# Nanobody replacements against a Bacteroidota response regulator

Target, a response regulator transcription factor from Bacteroidota (possibly one domain of it): MAELQFSLTERERDILLLIRLGKSNKEIAADLDVSVNTVKTHMRNLFTKLKVNNRTQASHMAEYLVEK

Starting nanobody: QVQLVETGGGLVQAGGSLRLSCAASGRSISDFTMAWFRQAPGTEREFVALIFISGRTVYADSVKGRFVISRDNDKNMAYLQMNSLKSEDTAIYYCGALQVFPNPRIGKPVIETYWGQGTQVTVSS

The predicted pose of the binder on its target:
Amino acid sequence: MAELQFSLTERERDILLLIRLGKSNKEIAADLDVSVNTVKTHMRNLFTKLKVNNRTQASHMAEYLVEK
Amino acid sequence: QVQLVETGGGLVQAGGSLRLSCAASGRSISDFTMAWFRQAPGTEREFVALIFISGRTVYADSVKGRFVISRDNDKNMAYLQMNSLKSEDTAIYYCGALQVFPNPRIGKPVIETYWGQGTQVTVSS
């Protein structure tokens, strides 16, 4: 498997998946057992790495599916 | 590159239990978040549970306290233990393997997702 061109942390990868599932920041915080502010910090770093401005754009980038 | 096969579905009385298994081949599941989704007739596929690579689990509200997702990376298996089943749990259950990795061509992340063919769970009242 090729290494990521930019490194998403494990937490950033988890958050991207939860965003794809339609989870709110509060739900993500509860699921990951962290504060909402911690989620927002991770999301800011994630959005910077993805070069997007909001969660809708991030979710769009996360919509790739490999057909079974 | 990852094939997923679900087993363990069937007909069960309300209040009963079933354990679904998801056997993976082609690649190790150690690099994937494993998940279960379900789809009842006339509805869209809905999230049930996931287990991250770290082992942390997330559940849909409708199944919390009744379902338990687990993984066994050495056996390349994921499981869904379903307890206190209700008629509204009737659905086809799909196993999924999810991974974030870069797309080498564009340098952006891709969520790679593989799905199994599904296993029917029918809960009679």
């Amino acid at each position: 498997m090729a290494e990521l061109q930019f490194s998403l942390t494990e937490r950033e990868r988890d958050i991207l998946l939860l965003i794809r599932l339609g989870k709110s920041n509060k739900e993500i915080a509860a699921d990951l057992d962290v504060s909402v502010n911690t989620v927002k910090t991770h999301m800011r770093n994630l959005f910077t790495k993805l070069k997007v401005n909001n969660r809708t754009q991030a979710s769009h980038m996360a919509e790739y599916l490999v057909e079974k | 590159q990852v094939q997923l096969v679900e087993t363990g579905g069937g007909l069960v009385q309300a209040g009963g239990s079933l354990r679904l298994s998801c056997a993976a081949s082609g690649r190790s599941i150690s690099d994937f978040t494993m998940a279960w989704f379900r789809q009842a007739p006339g509805t869209e596929r809905e999230f049930v549970a996931l287990i991250f690579i770290s082992g942390r689990t997330v559940y849909a509200d409708s199944v919390k306290g009744r379902f338990v997702i687990s993984r066994d990376n050495d056996k390349n298996m994921a499981y869904l233990q379903m307890n206190s089943l209700k008629s509204e749990d009737t659905a086809i259950y799909y196993c999924g393997a999810l991974q974030v990795f870069p797309n080498p061509r564009i340098g952006k992340p891709v969520i790679e997702t593989y799905w199994g063919q599904g296993t029917q769970v029918t809960v009679s009242s």

The site was a largely helical, hydrophobic surface. The binder's CDR2 lay against target D14, L18, D31 and L32, and its framework residues F37 and F47 covered target L21. CDR3 reached from target R13, L16 and L17 to both ends of the target chain. Residues are numbered sequentially along each chain, not by an antibody scheme.

All structures and binding outcomes here were predicted by computation, and none was measured. Each trial made replacements in the parent, the best binder up to that point, and was compared with it.

Trial 1. The complex with the binder bearing F52R and S54K, both in CDR2, was likely far looser than with the parent. The variant could not be placed reliably. Binder F52 had rested against target D14, L18 and L32, while S54 only grazed target E10. Positive side chains might seem suited to those acids, but arginine may have been a poor cover for the leucines.

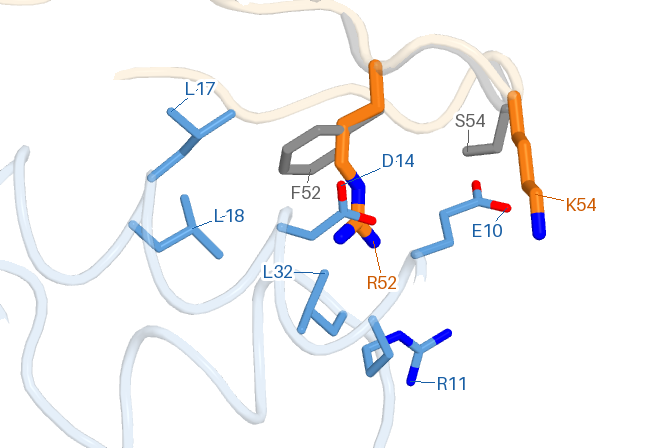
F52R and S54K laid onto the parent's pose near target E10, D14, L18 and L32, with old side chains gray, new ones orange and target residues blue. Each close-up shows one of several predicted models, with close polar atoms joined by dashes; the discussion ignores those that don't recur across predictions.

Trial 2. With F52I in CDR2 and I106S in CDR3, predicted binding suffered badly. No dependable model of the complex emerged. Binder I106 had made no lasting target contact, so suspicion fell on position 52, where branched isoleucine kept the hydrophobicity but lacked the ring's breadth.

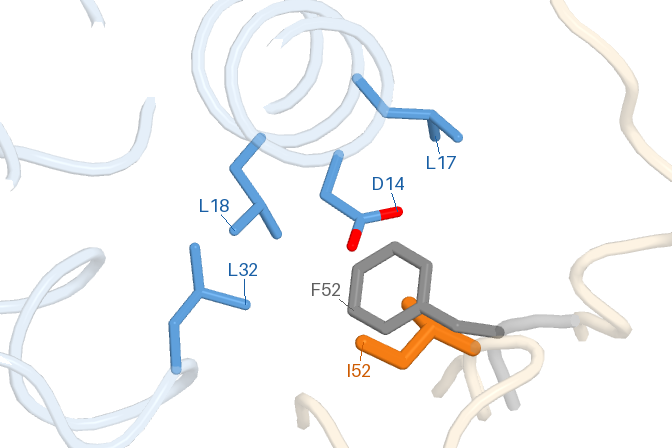
F52I beside target D14, L17, L18 and L32.

Trial 3. When F52Y and the CDR3 replacement G107A were introduced, the predicted complex was much weaker. Its arrangement was uncertain. Tyrosine added a hydroxyl that may have fitted poorly near the target leucines. Binder G107 had only brushed target Q5 and F6, but alanine could also have restricted the loop.

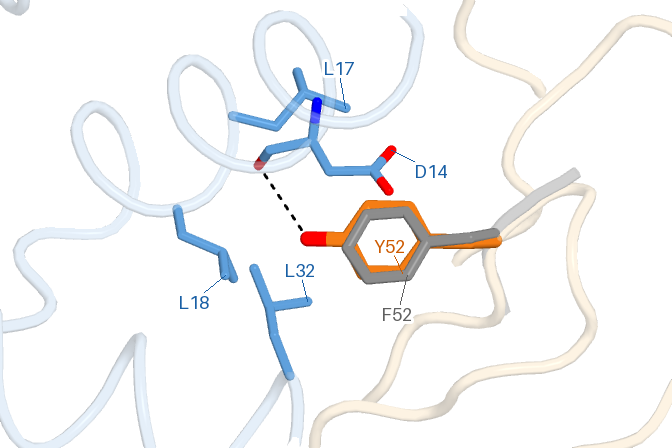
F52Y beside target D14, L17, L18 and L32.

Trial 4. In the variant with L98M and E112Q, both in CDR3, the predicted interaction was strengthened. Binder M98 lay against target L17, as the leucine had. E112 had lacked a stable partner, whereas Q112 met target L65. Removing a negative charge near the target's acidic, hydrophobic C-terminal stretch may have helped, though neither replacement was tested alone. This variant became the parent.

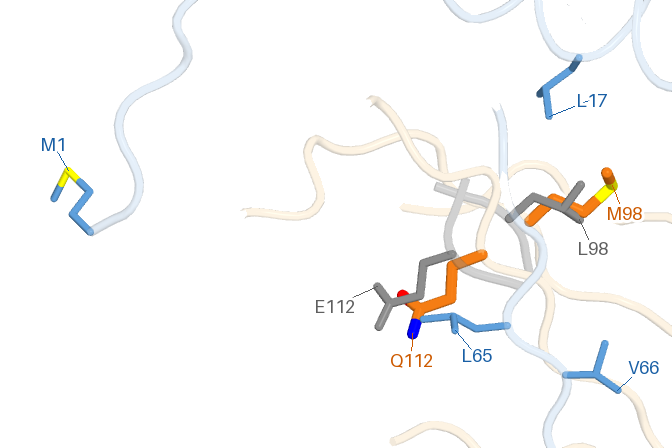
E112Q and L98M with target M1, L17, L65 and V66.

Trial 5. For F52Y with I106G, predicted binding was far lower. The model found no convincing placement. Binder I106 had no regular contact to lose, although glycine could have loosened CDR3. Tyrosine had now fared poorly with two different partners, suggesting that the patch at target L18 and L32 disfavored its hydroxyl.

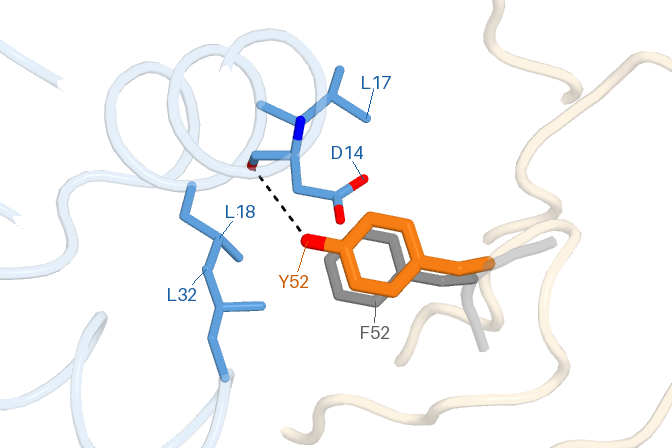
F52Y with target D14, L17, L18 and L32.

Trial 6. K108R with T113D, both in CDR3, was likely a large improvement. Binder T113 had made a backbone hydrogen bond to target L65, whereas D113 formed a salt bridge with target R20. K108 had leaned on target M61, and R108 only skimmed target F6, M61 and L65. The binder settled differently, with its I111 gaining a backbone bond to target L65 and nonpolar contact with L65 and V66. The charge pair and this repacking plausibly explained the gain, and both replacements were carried forward.

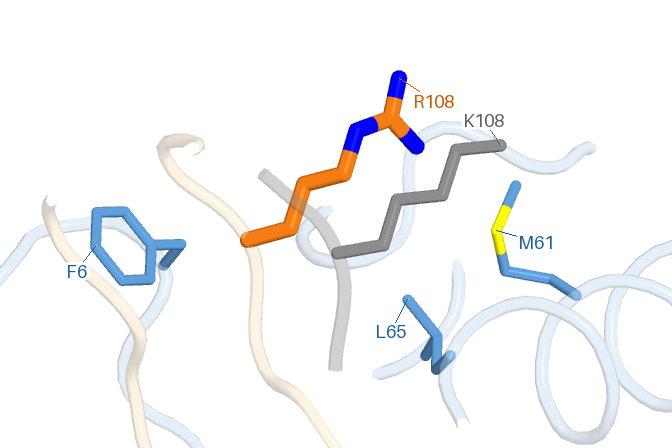
K108R near target F6, M61 and L65.

Trial 7. The complex with the binder bearing F52L and the CDR3 replacement F101D was likely much looser than with the parent. Binder L52 still reached target D14 but no longer L18 or L32, and binder V58 also lost target L18. F101 had grazed target E67, while D101, of like charge to that glutamate, found no partner. A new hydrogen bond from binder Q112 to target E67 apparently could not offset the lost hydrophobic contact.

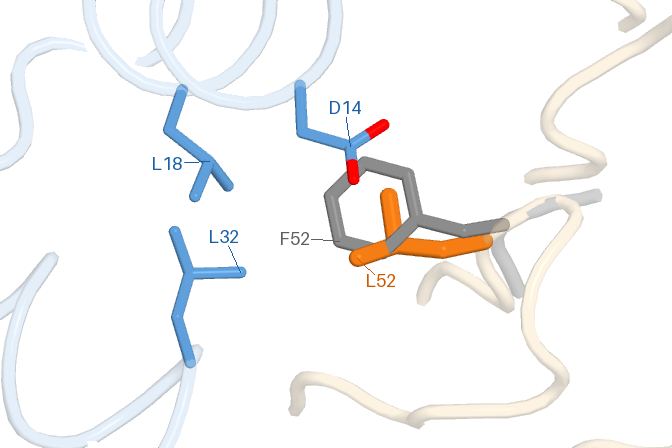
F52L beside target D14, L18 and L32.

Trial 8. With V58L in CDR2 and D113S, predicted binding suffered heavily. Binder L58 kept the valine's contacts with target L18 and D31. Neutral S113 gave up the salt bridge to target R20 and found nothing in its place. That was the likelier cause, even though binder R108 gained contact with target M61.

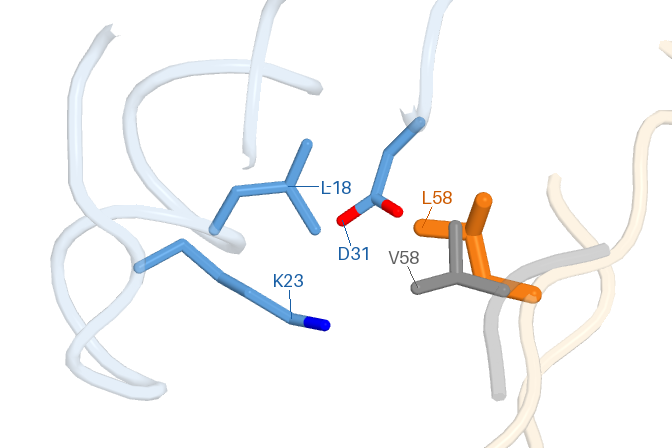
V58L with target L18, K23 and D31.

Trial 9. When R56P in CDR2 and Q112G were introduced, the modelled complex was far weaker. Binder R56 had lain along target L32, which the short proline did not reach. G112 lost the glutamine's light contact with target E67. Both replacements also changed backbone freedom, so the damage may have gone beyond the missing contacts.

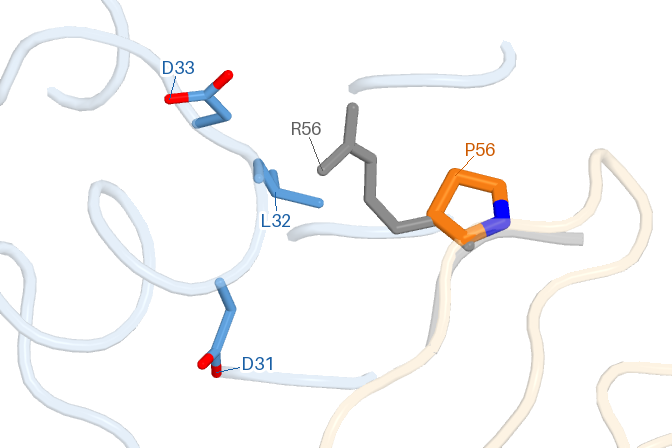
R56P near target D31, L32 and D33.

Trial 10. In the variant with R56W and the CDR3 replacement P104Y, the predicted interaction was weakened. Binder W56 kept target L32, added D33 and hydrogen-bonded to the D31 backbone. P104 had just brushed target F6, whereas Y104 met target Q5, F6 and L65 and made a backbone bond to F6. However, the binder moved, and its V58, P102 and P109 lost target L18, F6 and L8 respectively. The large rings may have traded one fit for a poorer one.

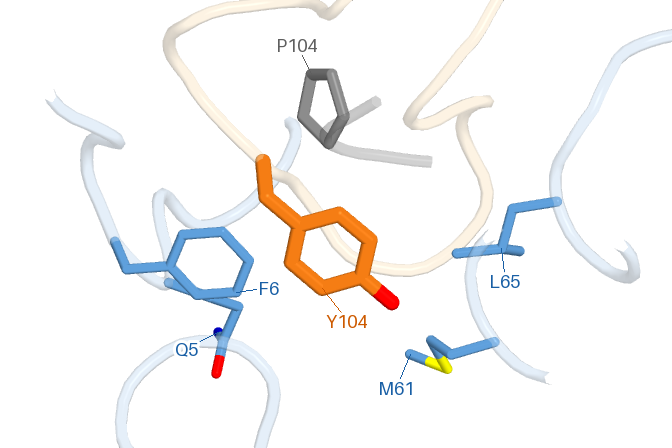
P104Y with target Q5, F6, M61 and L65, the old binder laid onto the new pose.

Trial 11. For T57R in CDR2 with V100H in CDR3, predicted binding was higher. Neither new side chain held a lasting target contact. T57 had had none either, but V100 had covered target R13 and L17. Binder Q99 took over there, hydrogen-bonding to the target R13 backbone and joining M98 against target L17. This rearrangement may have helped, but the contacts explained the result only partly, since binder V58, P102 and P109 lost the same partners as in trial 10. This variant became the parent.

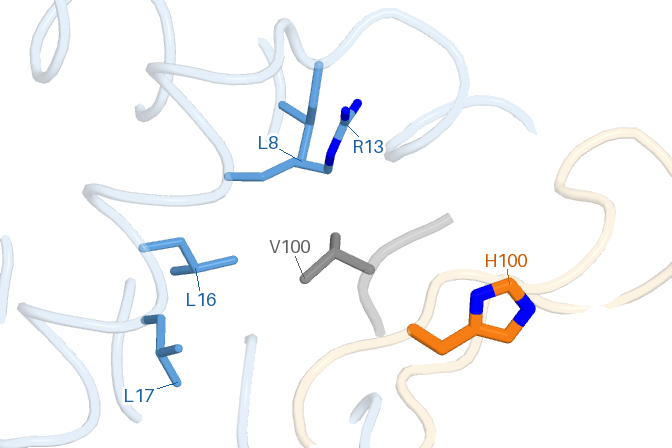
V100H near target L8, R13, L16 and L17.

Trial 12. V58S with the CDR3 replacement I111F was likely a setback. Binder S58 stayed against target D31 and added hydrogen bonds to it and to target K23. F111 kept the isoleucine's backbone bonds to target L65 and E67 but exchanged target A62 for L16. Binder Q99 lost a hydrogen bond to target R20, and F101 lost target L8, so the bulkier ring may have disturbed its CDR3 neighbors.

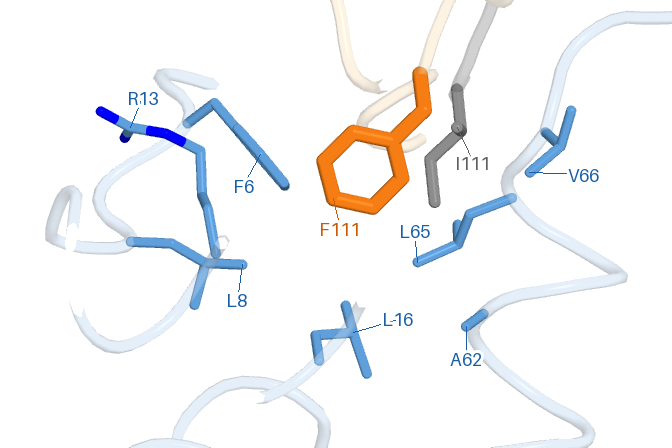
I111F among target L16, A62, L65 and V66.

Trial 13. The complex with the binder bearing Y59F in CDR2 and P109W in CDR3 was likely far looser than with the parent. Binder position 59 grazed target K23 with either ring. P109 had sat against target M1, A2 and Q5, while W109 lay on target F6, S7 and L8. The binder was repositioned, and its H100 met target R13, L16 and L17 as Q99 lost R13, L17 and R20. Exchanging a compact, rigid proline for tryptophan probably reshaped the loop.

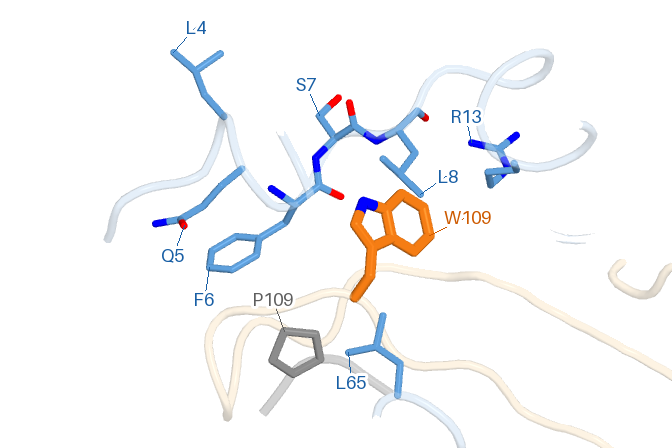
P109W with target Q5, F6, S7 and L8.

Trial 14. With Q99R and F101Y, both in CDR3, predicted binding suffered severely. Binder Q99 had touched target L17 and hydrogen-bonded to target R20 and the R13 backbone. R99 kept none of this, perhaps repelled by those arginines. F101 had nestled against target Q5, L8 and R13, whereas Y101 only brushed target E67 in an altered binding arrangement. Either loss could have been responsible.

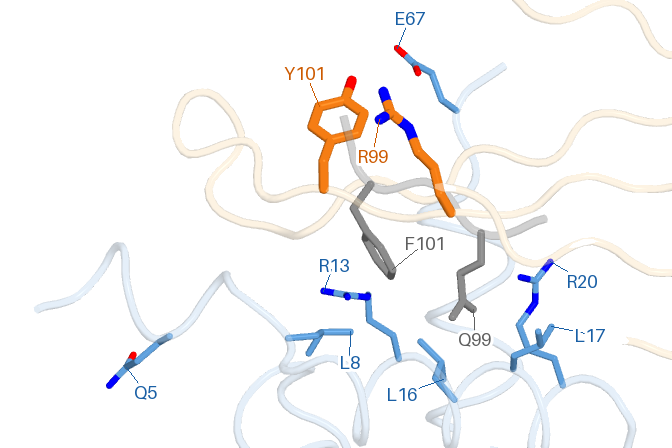
F101Y and Q99R near target Q5, L8, R13, L17, R20 and E67.

Trial 15. When R56Y and G107S were introduced, the predicted complex was much weaker. The binder could not be positioned with confidence. Its R56 had contacted target L32, and G107 had lightly touched target A2. Position 56 had accommodated a larger ring in trial 10, so losing glycine's flexibility was a plausible cause, though contacts could not settle this.

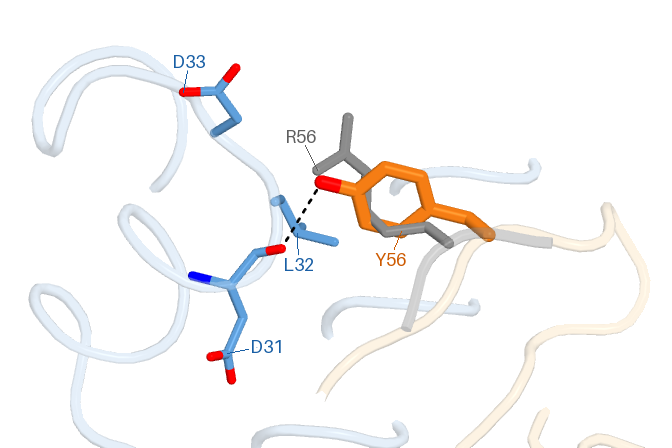
R56Y near target D31, L32 and D33.

Trial 16. In the variant with F52L and I111N, the predicted interaction was greatly weakened. Binder L52 again kept only target D14. Polar N111 stayed beside target L65 and V66 but lost A62 and the backbone bond to L65. The binder moved, and its Q99 came away from target R13, L17 and R20. Two hydrophobic anchors seemed to have been eroded together.

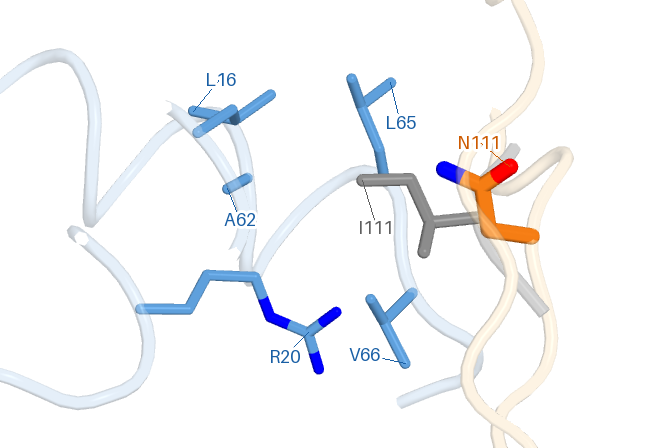
I111N with target L16, R20, A62, L65 and V66.

Trial 17. For F52R with the CDR3 replacement V110T, predicted binding was far lower. No trustworthy complex was obtained. Binder V110 had bonded to target Q5 through its backbone, which threonine could in principle also do. As in trial 1, putting a charge where F52 had covered target L18 and L32 was the stronger suspect.

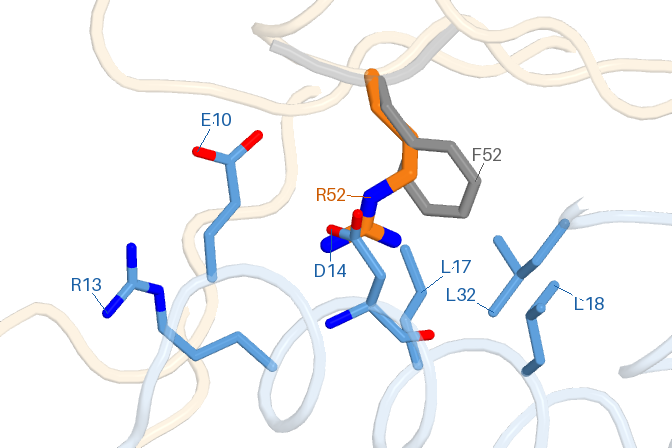
F52R laid onto the parent's pose near target D14, L17, L18 and L32.

Trial 18. D113A with Y114R, both in CDR3, was likely a major setback. Binder A113 gave up the salt bridge to target R20, instead touching target Y64 and making a backbone bond to target E63. R114 lost the tyrosine's faint contact with target E67. The binder lay differently, and its Q99 lost target R13, L17 and R20. Together with trial 8, this suggested that the aspartate helped hold CDR3 in place.

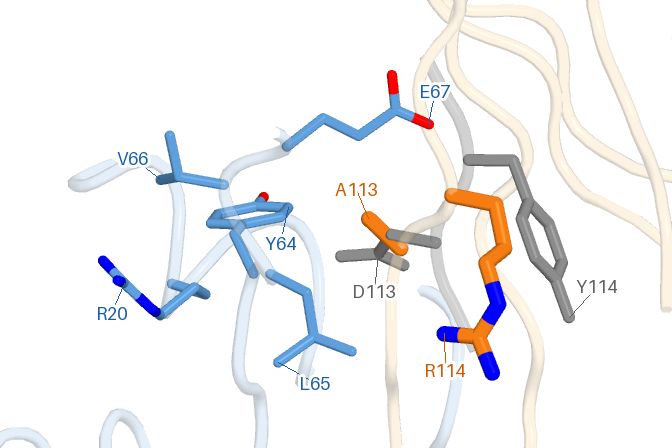
D113A and Y114R with target R20, Y64, L65, V66 and E67.

The best design came from trial 11 and carried T57R, L98M, V100H, K108R, E112Q and T113D. It was predicted to bind far better than the starting nanobody, with a confidently modelled interface.

Final nanobody: QVQLVETGGGLVQAGGSLRLSCAASGRSISDFTMAWFRQAPGTEREFVALIFISGRRVYADSVKGRFVISRDNDKNMAYLQMNSLKSEDTAIYYCGAMQHFPNPRIGRPVIQDYWGQGTQVTVSS

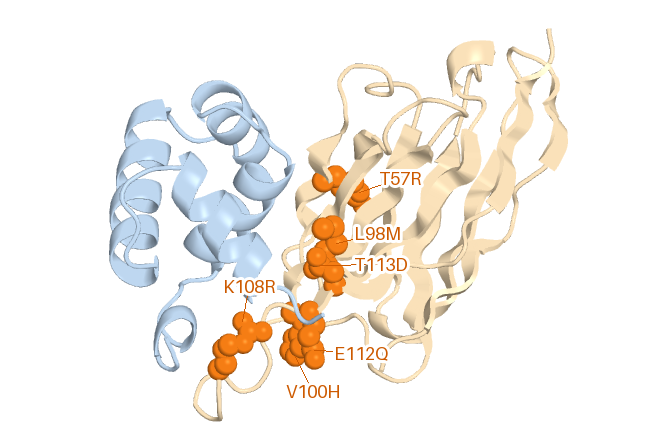
The whole final complex, with the target pale blue, the binder pale orange and side chains that differ from the start as orange spheres.

The predictions favored hydrophobic cover of the target's leucines, with binder F52 on L18 and L32, F37 and F47 on L21, and T33 and M98 on L17. Every variant lacking F52 was predicted to bind far worse, even with tyrosine or leucine there. The long side chain of binder R56 added cover on target L32.

In CDR3, the predictions favored an acid at 113 facing target R20, a neutral hydrogen-bonding glutamine at 99 between target R13 and R20, and phenylalanine at 101 against target L8. They also favored isoleucine at 111 on target A62, L65 and V66, with glutamine at 112 beside target E67. Because replacements came in pairs, these preferences remained inferences. The changes they argued against were replacing F52, neutralizing D113, placing a positive charge at 99, giving up G107, and adding bulky rings at 104, 109 or 111, even where those rings made new contacts.